# Antibody Fv design against a Paenibacillus phage tail assembly protein

The target is a phage tail assembly protein from Paenibacillus, possibly a single domain of it.

Target sequence: MTEKKTTTPAEAENEGKHVLKFSKPFKFEDQEPITELVFDWDKVNGRKLIALSERLALNDMDSPIKAVNMKFQAAVCAEAAGVPFQLIEELPGGVFGRATAMAQSFLLGLE

Starting Fv, with VH and VL each numbered sequentially: VH: QVQLLQSGAELVRPGASVTLSCKASGYDFTDDIIHWVKQTPVRGLDWIGAFGVSTNKYASNQKVKGRAILTADKSSSTAYMELRSLTSEDSAVYYCTRSYIDEPLVVWGTGTTVTVSS VL: DVLMTQTPLSLPVSLGGQASISCRSSQSLLDSSPFNWLEWYLQKPGQSPKLLIYKGHYRASGVPDRFSGSGSGTDFTLKISRVETEDLGVYYCFQDVPKPRTFGGGTKLEIK

The predicted pose of the binder on its target:
């Protein structure tokens, strides 16, 4: 028996997304500090993954499995969160690790 | 200090080749994409091509396809563009500029003037 | 090739005034990404180009907030409030959608 859970407007807006909250505000360049990243995985379809791979081509050595390629994972995070790739690269190491782990789970279909 | 140092002015004859150099200084250039941009008074800035130092992959526009050879030497931190079969239309200032992944073009060389005349 | 059309070709402005530069692309720069792959560069006389705006509206480090980029898809605008003498030069839009990358024809900003 499958019980359909009633969702609030806020929960419906965030359906299919992951929110990564920072313990401290993060400042990227001269932009306003941010306190979180919202990853909208539904916006990252196969066409976008191929496009990301092509955009990275001059910098990304061919790897047998893109899902475990950290550079590709970071690019997927940037796409899903709508932020520049460099913002993801400049995250504190622990936050970067959490972000790329979320992207890896998405790429492997484990969400 | 992160810099791109370009070679000096070149005066060449039509039909000859020229090789322009772009030396990276103050950082590790092995992950760079080196872009080449042409500038003339009439057309302004014109993107020519780019070379991925770590991958040896490249792209170029159709105007120079087959005439432009893009390379780099990691040991000297220098990127090169060889232009072959020069004509007066190739007289221009040529810039190198670098990026990484999807970065915009922040660091530019000072440009090399190429003059093609008989 | 993506054609980038800038208007006007020359833009005289009073010091302290406003400037607005248009850039139109022959194809959408809002690819499958949430970004518009559009940049603005300023080239001052005798200097190399300098990045002002990237991904449609992000200001580069050190660029004053009197510079703003707007627009989406095919129509983009660079606005400069309170124009100063150091803003004079030629402005170029640039599309960073693959193959090949292209610049607009340039807009020369000059004082009346």
């Amino acid at each position: 028996m499958t019980e359909k859970k009633t969702t609030t407007p806020a929960e419906a807006e965030n359906e299919g997304k992951h929110v990564l909250k920072f313990s401290k505000p993060f400042k990227f360049e001269d932009q306003e500090p941010i306190t979180e990243l919202v990853f909208d995985w539904d916006k990252v379809n196969g066409r976008k993954l191929i496009a990301l791979s092509e955009r990275l081509a001059l910098n990304d050595m061919d790897s047998p499995i893109k899902a475990v390629n950290m550079k590709f994972q970071a690019a997927v995070c940037a796409e899903a969160a709508g932020v520049p790739f460099q913002l993801i690269e400049e995250l504190p190491g622990g936050v970067f690790g959490r972000a790329t782990a979320m992207a890896q789970s998405f790429l492997l279909g484990l969400e | 200090q992160v810099q791109l140092l370009q070679s000096g002015a070149e005066l060449v004859r039509p039909g000859a080749s020229v090789t322009l150099s772009c030396k990276a200084s103050g950082y590790d250039f092995t992950d760079d994409i080196i872009h080449w941009v042409k500038q003339t008074p009439v057309r302004g800035l014109d993107w020519i091509g780019a070379f991925g130092v770590s991958t040896n992959k490249y792209a170029s526009n159709q105007k120079v396809k087959g005439r432009a050879i893009l390379t780099a030497d990691k040991s000297s931190s220098t990127a090169y563009m060889e232009l072959r079969s020069l004509t007066s239309e190739d007289s221009a200032v040529y810039y190198c500029t670098r990026s990484y992944i999807d970065e915009p073009l922040v660091v530019w060389g000072t440009g090399t003037t190429v003059t093609v005349s008989s | 090739d993506v054609l980038m059309t800038q208007t006007p070709l020359s833009l005289p402005v009073s010091l302290g005034g406003q400037a607005s530069i248009s850039c139109r692309s022959s194809q959408s720069l809002l690819d499958s990404s949430p970004f518009n792959w559009l940049e603005w560069y300023l080239q001052k006389p005798g200097q190399s180009p300098k990045l002002l705006i990237y991904k449609g509206h992000y200001r580069a480090s050190g660029v004053p907030d009197r510079f703003s980029g707007s627009g989406s898809g095919t129509d983009f605008t660079l606005k400069i409030s309170r124009v100063e003498t150091e803003d004079l030069g030629v402005y170029y839009c640039f599309q960073d959608v693959p193959k090949p990358r292209t610049f607009g024809g340039g807009t020369k900003l000059e004082i009346k």

All structures and outcomes here come from computational prediction, and none has been confirmed by experiment.

## Round 1: VH I33A and VL S33T

With VH I33A in CDR-H1 and VL S33T in CDR-L1, predicted binding is stronger. The smaller VH Ala33 keeps its contact with target Leu58 but no longer reaches Asn59. VL Thr33 rests against target Ala51, whereas the serine only grazed Lys48 and Glu79.

The Fv also shifts, forming salt bridges from VH Asp31 to target Lys71 and from VH Asp102 to target Arg55. The new fit may explain the gain, but neither change can be credited alone. Both enter the baseline.

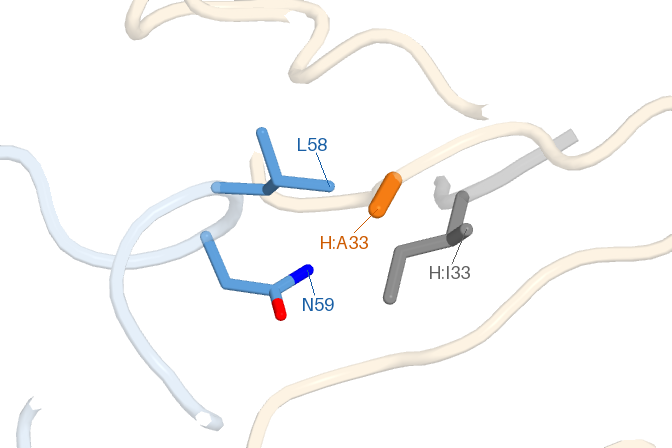
VH I33A beside target Leu58 and Asn59, with the old side chain in gray, the new one in orange and target residues in blue. Only one of the repeated predictions is pictured each time, with dashes for its possible hydrogen bonds; some don't hold up in repeat predictions, and the text doesn't count them.

## Round 2: VH D32Y

VH D32Y, in CDR-H1, is strongly disfavored by the calculation. Both side chains only brush target Asn59, so the ring adds little. The pose moves, costing the salt bridge from VH Asp31 to target Lys71 and the backbone hydrogen bond between VH Ile101 and target Asn59. The harm is probably indirect, and the baseline stands.

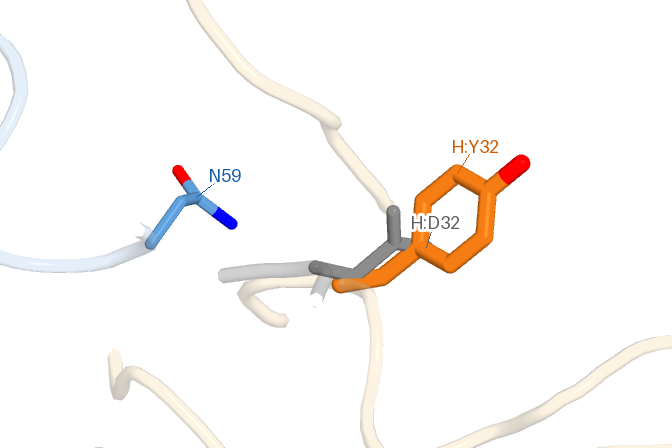
VH D32Y next to target Asn59.

## Round 3: VH I101F and VL Y58W

Combining VH I101F in CDR-H3 with VL Y58W in CDR-L2 makes predicted affinity rise. VH Phe101 retains the isoleucine's contacts with target Leu56, Lys71 and Phe85 and its backbone hydrogen bond with Asn59. It also packs against target Asn59 and Asp60.

VL Tyr58 had a hydrogen bond to the backbone of target Gly82, while the tryptophan lies across Gln31, Val83 and Pro84. A broad ring plausibly suits this largely nonpolar patch, although the share of each change is unknown. The pair is carried forward.

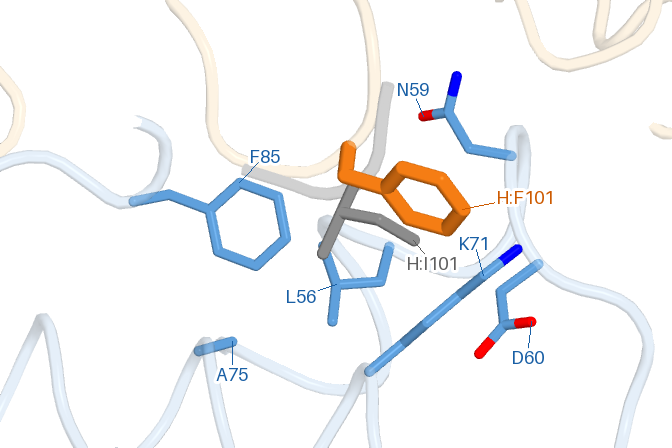
VH I101F among target Leu56, Asn59, Asp60, Lys71, Ala75 and Phe85.

## Round 4: VL D96S

After VL D96S in CDR-L3, predicted binding is much weaker. Serine preserves the backbone hydrogen bond with target Arg55 but cannot replace the aspartate's salt bridge. The bridge from VH Asp102 to the same arginine disappears too. This suggests that Arg55 needs a negative partner, and VL Asp96 stays.

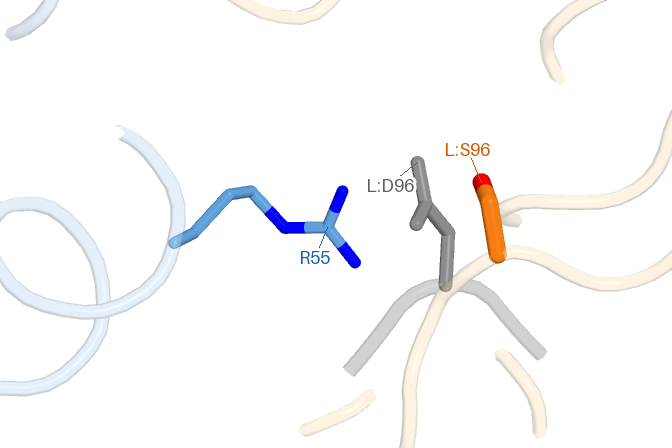
VL D96S facing target Arg55.

## Round 5: VH G52F and VH T55K

Two CDR-H2 changes, VH G52F and VH T55K, give a design that is far inferior by the score. Previously, VH Gly52 sat just within reach of target Leu58, while VH Thr55 hydrogen-bonded to the Leu58 backbone and nestled against Leu58, Asn59 and Met61.

The variant has no reliably predicted binding mode, so its contacts cannot be read. Crowding by the larger side chains is one possible cause. Neither is kept.

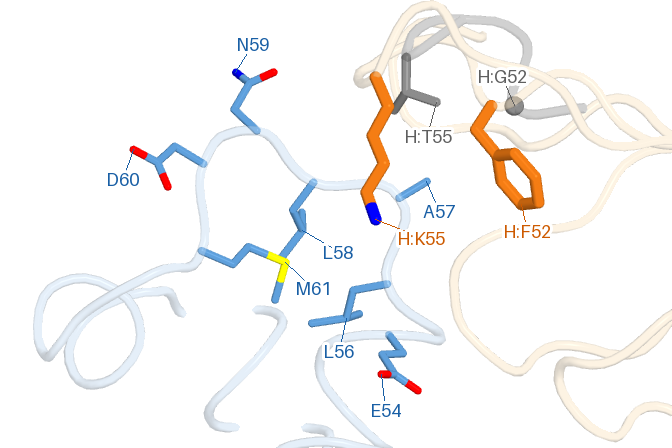
VH G52F and VH T55K along the target stretch that includes Ala57, Leu58, Asn59 and Met61.

## Round 6: VH D31S and VH V53K

The variant with VH D31S in CDR-H1 and VH V53K in CDR-H2 underperforms in silico. VH Ser31 loses the aspartate's backbone hydrogen bond with target Asn59 and only skims Asn59 and Lys71. Neither valine nor lysine at VH position 53 holds a consistent target contact.

VH Thr55 also comes away from target Asn59, so a looser hold on this loop may be responsible. Both changes are dropped.

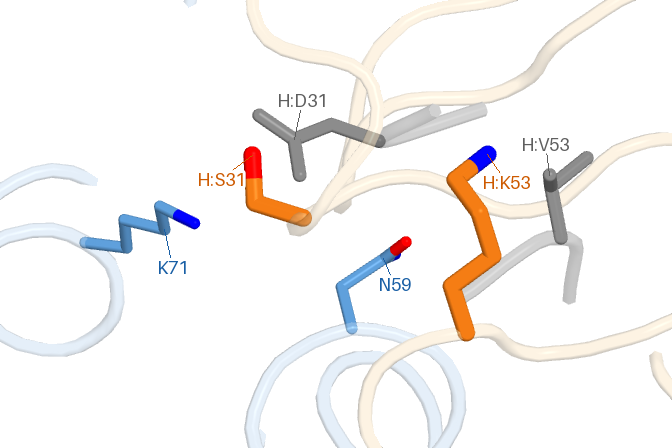
VH D31S and VH V53K, with target Asn59 and Lys71.

## Round 7: VL L30F and VL F35Y

VL L30F and VL F35Y, both in CDR-L1, leave predicted affinity essentially unchanged. VL Phe30 lies against target Arg47 and Ala51, where the leucine scarcely reached Arg47. The ring at VL position 35 moves from target Glu79 to Gly82.

Meanwhile, the backbone hydrogen bonds of VH Phe101 with target Asn59 and VL Asp96 with target Arg55 are lost. Gains and losses may cancel, and the baseline is retained.

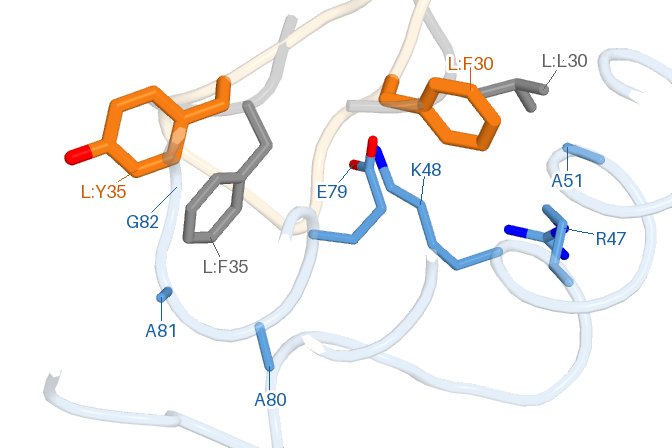
VL L30F and VL F35Y near target Arg47, Lys48, Ala51, Glu79 and Gly82.

## Round 8: VH V53K

When VH V53K is made alone, predicted affinity falls sharply. The valine had no stable contact, and the lysine makes only a glancing one with target Leu58. Nearby, VH Thr55 stops packing on target Leu58 and Asn59, and VH Lys57 loses its salt bridge to target Asp62.

The valine may support the shape of CDR-H2, so a residue can matter without touching the target. This change could also account for the loss in round 6, and it is discarded.

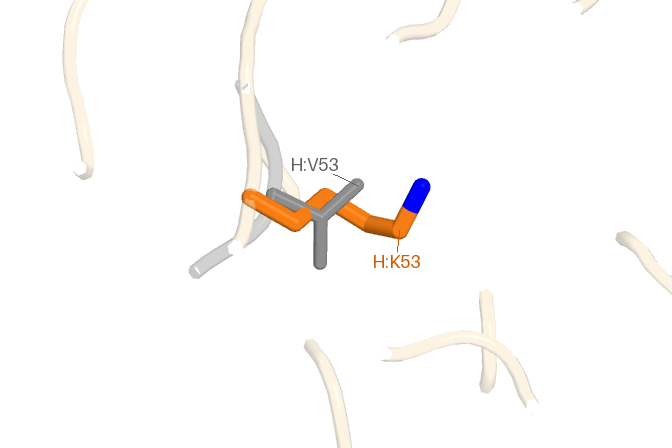
VH V53K with the old binder laid onto the new pose, where no target residue is close enough to be drawn.

## Round 9: VH T55K

On its own, VH T55K underperforms heavily in silico. Lysine gives up the threonine's hydrogen bond to the target Leu58 backbone and its packing on Leu58, Asn59 and Met61. It instead lies against target Asp62, which loses its salt bridge with VH Lys57.

A short hydroxyl-bearing side chain seems to fit this loop better than a long charged one. VH Thr55 remains, and round 5's drop need not have involved VH G52F.

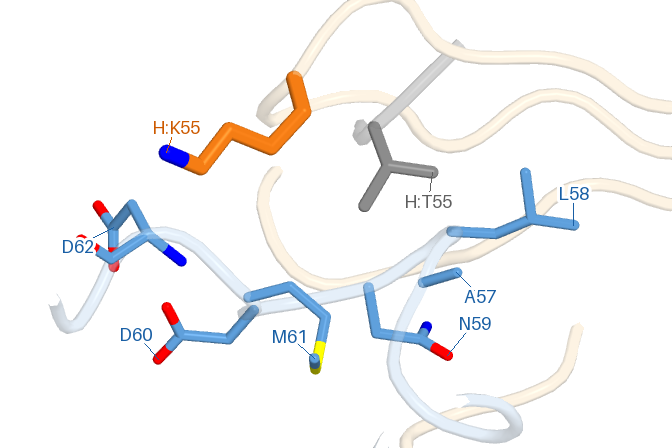
VH T55K beside target residues Ala57 through Asp62.

## Round 10: VL W58N

The CDR-L2 change VL W58N is disfavored by the calculation. Asparagine makes no lasting contact where tryptophan covered target Gln31, Val83 and Pro84. New hydrogen bonds elsewhere, to target Glu29 and Glu89, do not compensate. The patch appears to reward a large ring, and the baseline keeps its tryptophan.

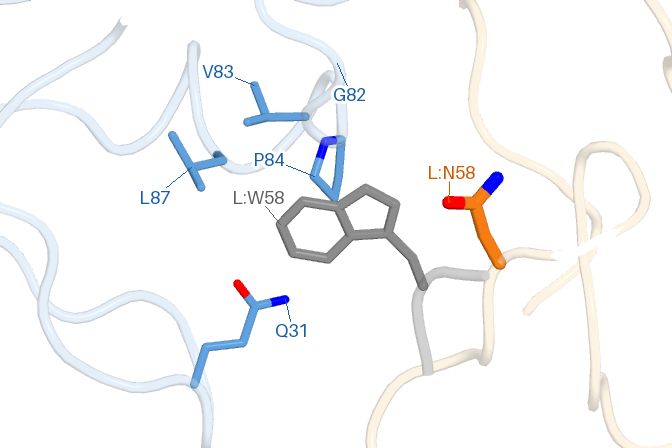
VL W58N near target Gln31, Gly82, Val83, Pro84 and Leu87.

## Round 11: VH D31Y and VH D102N

Pairing VH D31Y in CDR-H1 with VH D102N in CDR-H3 makes predicted binding far weaker. VH Tyr31 keeps the backbone hydrogen bond with target Asn59. VH Asn102 escapes the aspartate's like-charge approach to target Glu79 and hydrogen-bonds to both Glu79 and Arg55, but it forfeits the Arg55 salt bridge.

The backbone bond between VH Phe101 and target Asn59 also goes. Lost charge pairing is a plausible cause, though the tyrosine may contribute. Neither change is adopted.

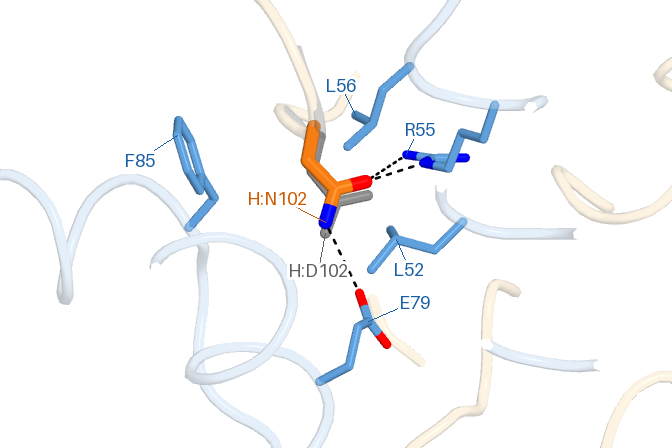
VH D102N among target Leu52, Arg55, Leu56, Glu79 and Phe85.

## Round 12: VH D31S and VL D96S

Together, VH D31S and VL D96S are markedly inferior by the score. The serines preserve their backbone hydrogen bonds, with target Asn59 and Arg55 respectively, but VL position 96 again loses its salt bridge. Since VL D96S alone caused a large drop in round 4, it is the likelier cause. The baseline is unchanged.

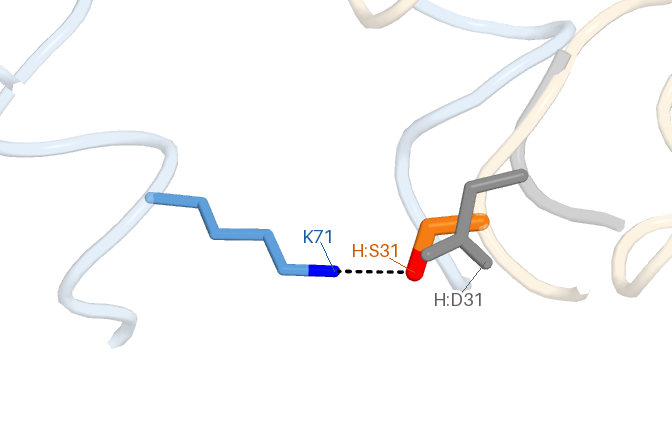
VH D31S near target Lys71.

## Round 13: VH D31S and VL T33S

With VH D31S and the reversion VL T33S, predicted binding is about the same. VH Ser31 holds the backbone hydrogen bond with target Asn59, a bond that needs no particular side chain. VL Ser33 lightly touches target Lys48, whereas the threonine has no persistent contact in this baseline. Both positions seem to tolerate serine, but the pair is not carried forward.

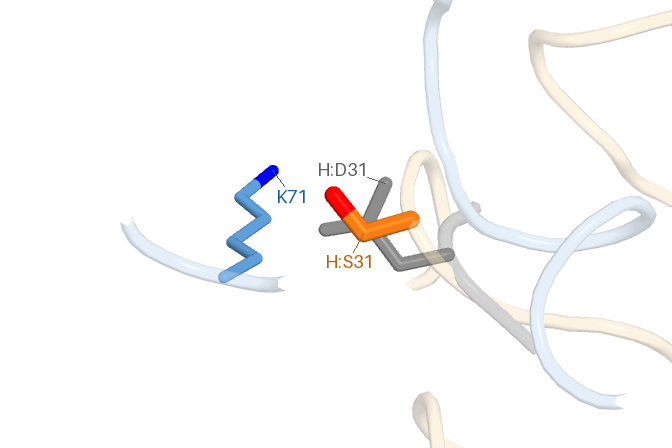
VH D31S shown with target Lys71.

## Round 14: VH D102H and VL F35Y

Predicted affinity falls with VH D102H and VL F35Y. Histidine extends the aspartate's packing to target Leu52, Leu56 and Ala75, and it hydrogen-bonds to Arg55 in place of the salt bridge. VL Tyr35 again trades target Glu79 for Gly82, and VH Phe101 loses its backbone bond with target Asn59.

VL F35Y was part of a neutral pair in round 7, which points tentatively to the histidine. Extra packing may not make up for the missing charge. Both changes are set aside.

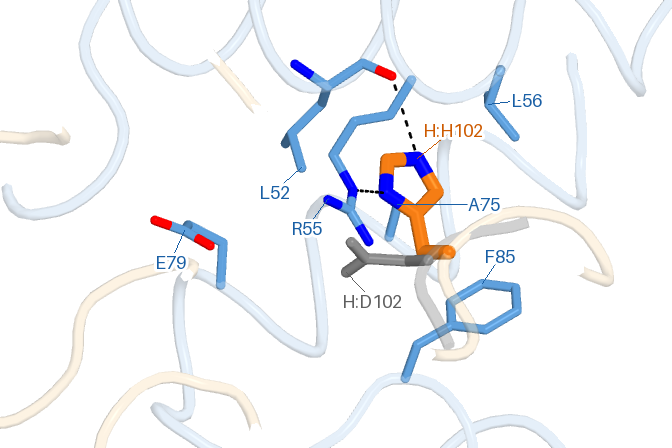
VH D102H surrounded by target Leu52, Arg55, Leu56, Ala75, Glu79 and Phe85.

## Round 15: VH T55L

VH T55L in CDR-H2 is heavily disfavored by the calculation. The prediction yields no dependable complex, so the new contacts are unknown. Like lysine, leucine is larger than threonine and lacks the hydroxyl that can bond to the target Leu58 backbone. Either difference could matter, and threonine stays.

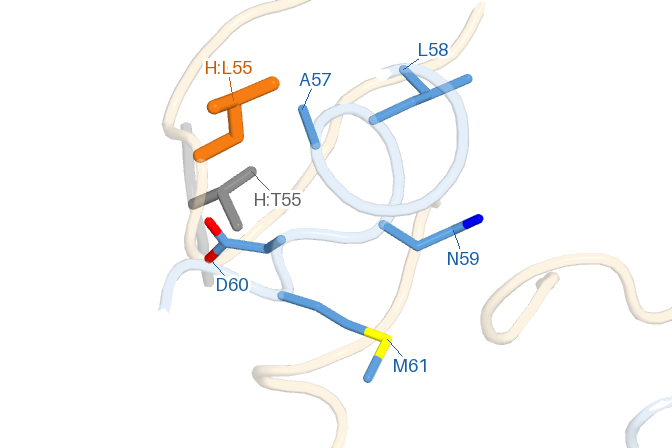
VH T55L beside target Ala57, Leu58, Asn59, Asp60 and Met61.

## Round 16: VH F101L

VH F101L in CDR-H3 outperforms the baseline in silico. Leucine keeps the packing on target Leu56, Asn59, Lys71 and Phe85 and the backbone hydrogen bond with Asn59, giving up only Asp60. VH Lys57 gains a hydrogen bond to the backbone of target Ala57, and VL Pro34 settles against target Ala51.

The site evidently does not need an aromatic ring, and the smaller side chain may let neighboring loops seat better. The change joins the baseline.

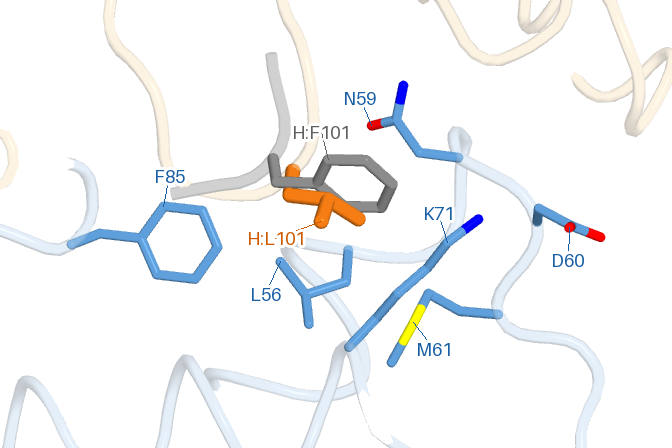
VH F101L among target Leu56, Asn59, Asp60, Met61, Lys71 and Phe85.

## Final design

The best design comes from round 16 and differs from the start by VH I33A, VH I101L, VL S33T and VL Y58W. Its predicted binding is much stronger than the starting Fv's, and its interface is modelled with confidence.

Final sequence: VH: QVQLLQSGAELVRPGASVTLSCKASGYDFTDDAIHWVKQTPVRGLDWIGAFGVSTNKYASNQKVKGRAILTADKSSSTAYMELRSLTSEDSAVYYCTRSYLDEPLVVWGTGTTVTVSS VL: DVLMTQTPLSLPVSLGGQASISCRSSQSLLDSTPFNWLEWYLQKPGQSPKLLIYKGHWRASGVPDRFSGSGSGTDFTLKISRVETEDLGVYYCFQDVPKPRTFGGGTKLEIK

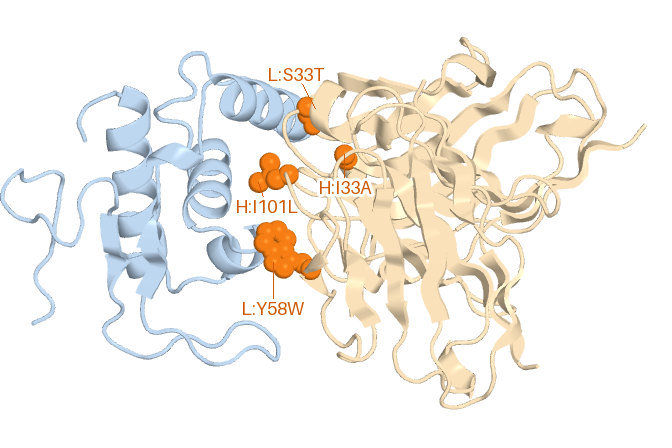
The whole final complex, with the target in pale blue, the binder in pale orange and side chains that differ from the start as orange spheres.

## What the target wants

The predictions favor negative charge around target Arg55, supplied by VL Asp96 and probably helped by VH Asp102. Along the target's Ala57 to Asp62 stretch, they favor a small hydrogen-bonding residue, VH Thr55, at the Leu58 backbone. VH Lys57 pairs with target Asp62, and the backbones of CDR-H1 and CDR-H3 bond to target Asn59.

A hydrophobic side chain at VH position 101 suits the surface formed by target Leu56, Lys71 and Phe85, with leucine preferred to phenylalanine. A broad ring such as VL Trp58 suits target Val83 and Pro84. CDR-L1, which lies along the target helix around Ala51, appears more permissive.

The calculations argue against removing the acids beside target Arg55, putting lysine or leucine at VH position 55, or replacing VL Trp58 with a small polar residue. They also disfavor VH Tyr32 and VH Lys53, which hardly contact the target but appear to unsettle the residues that do.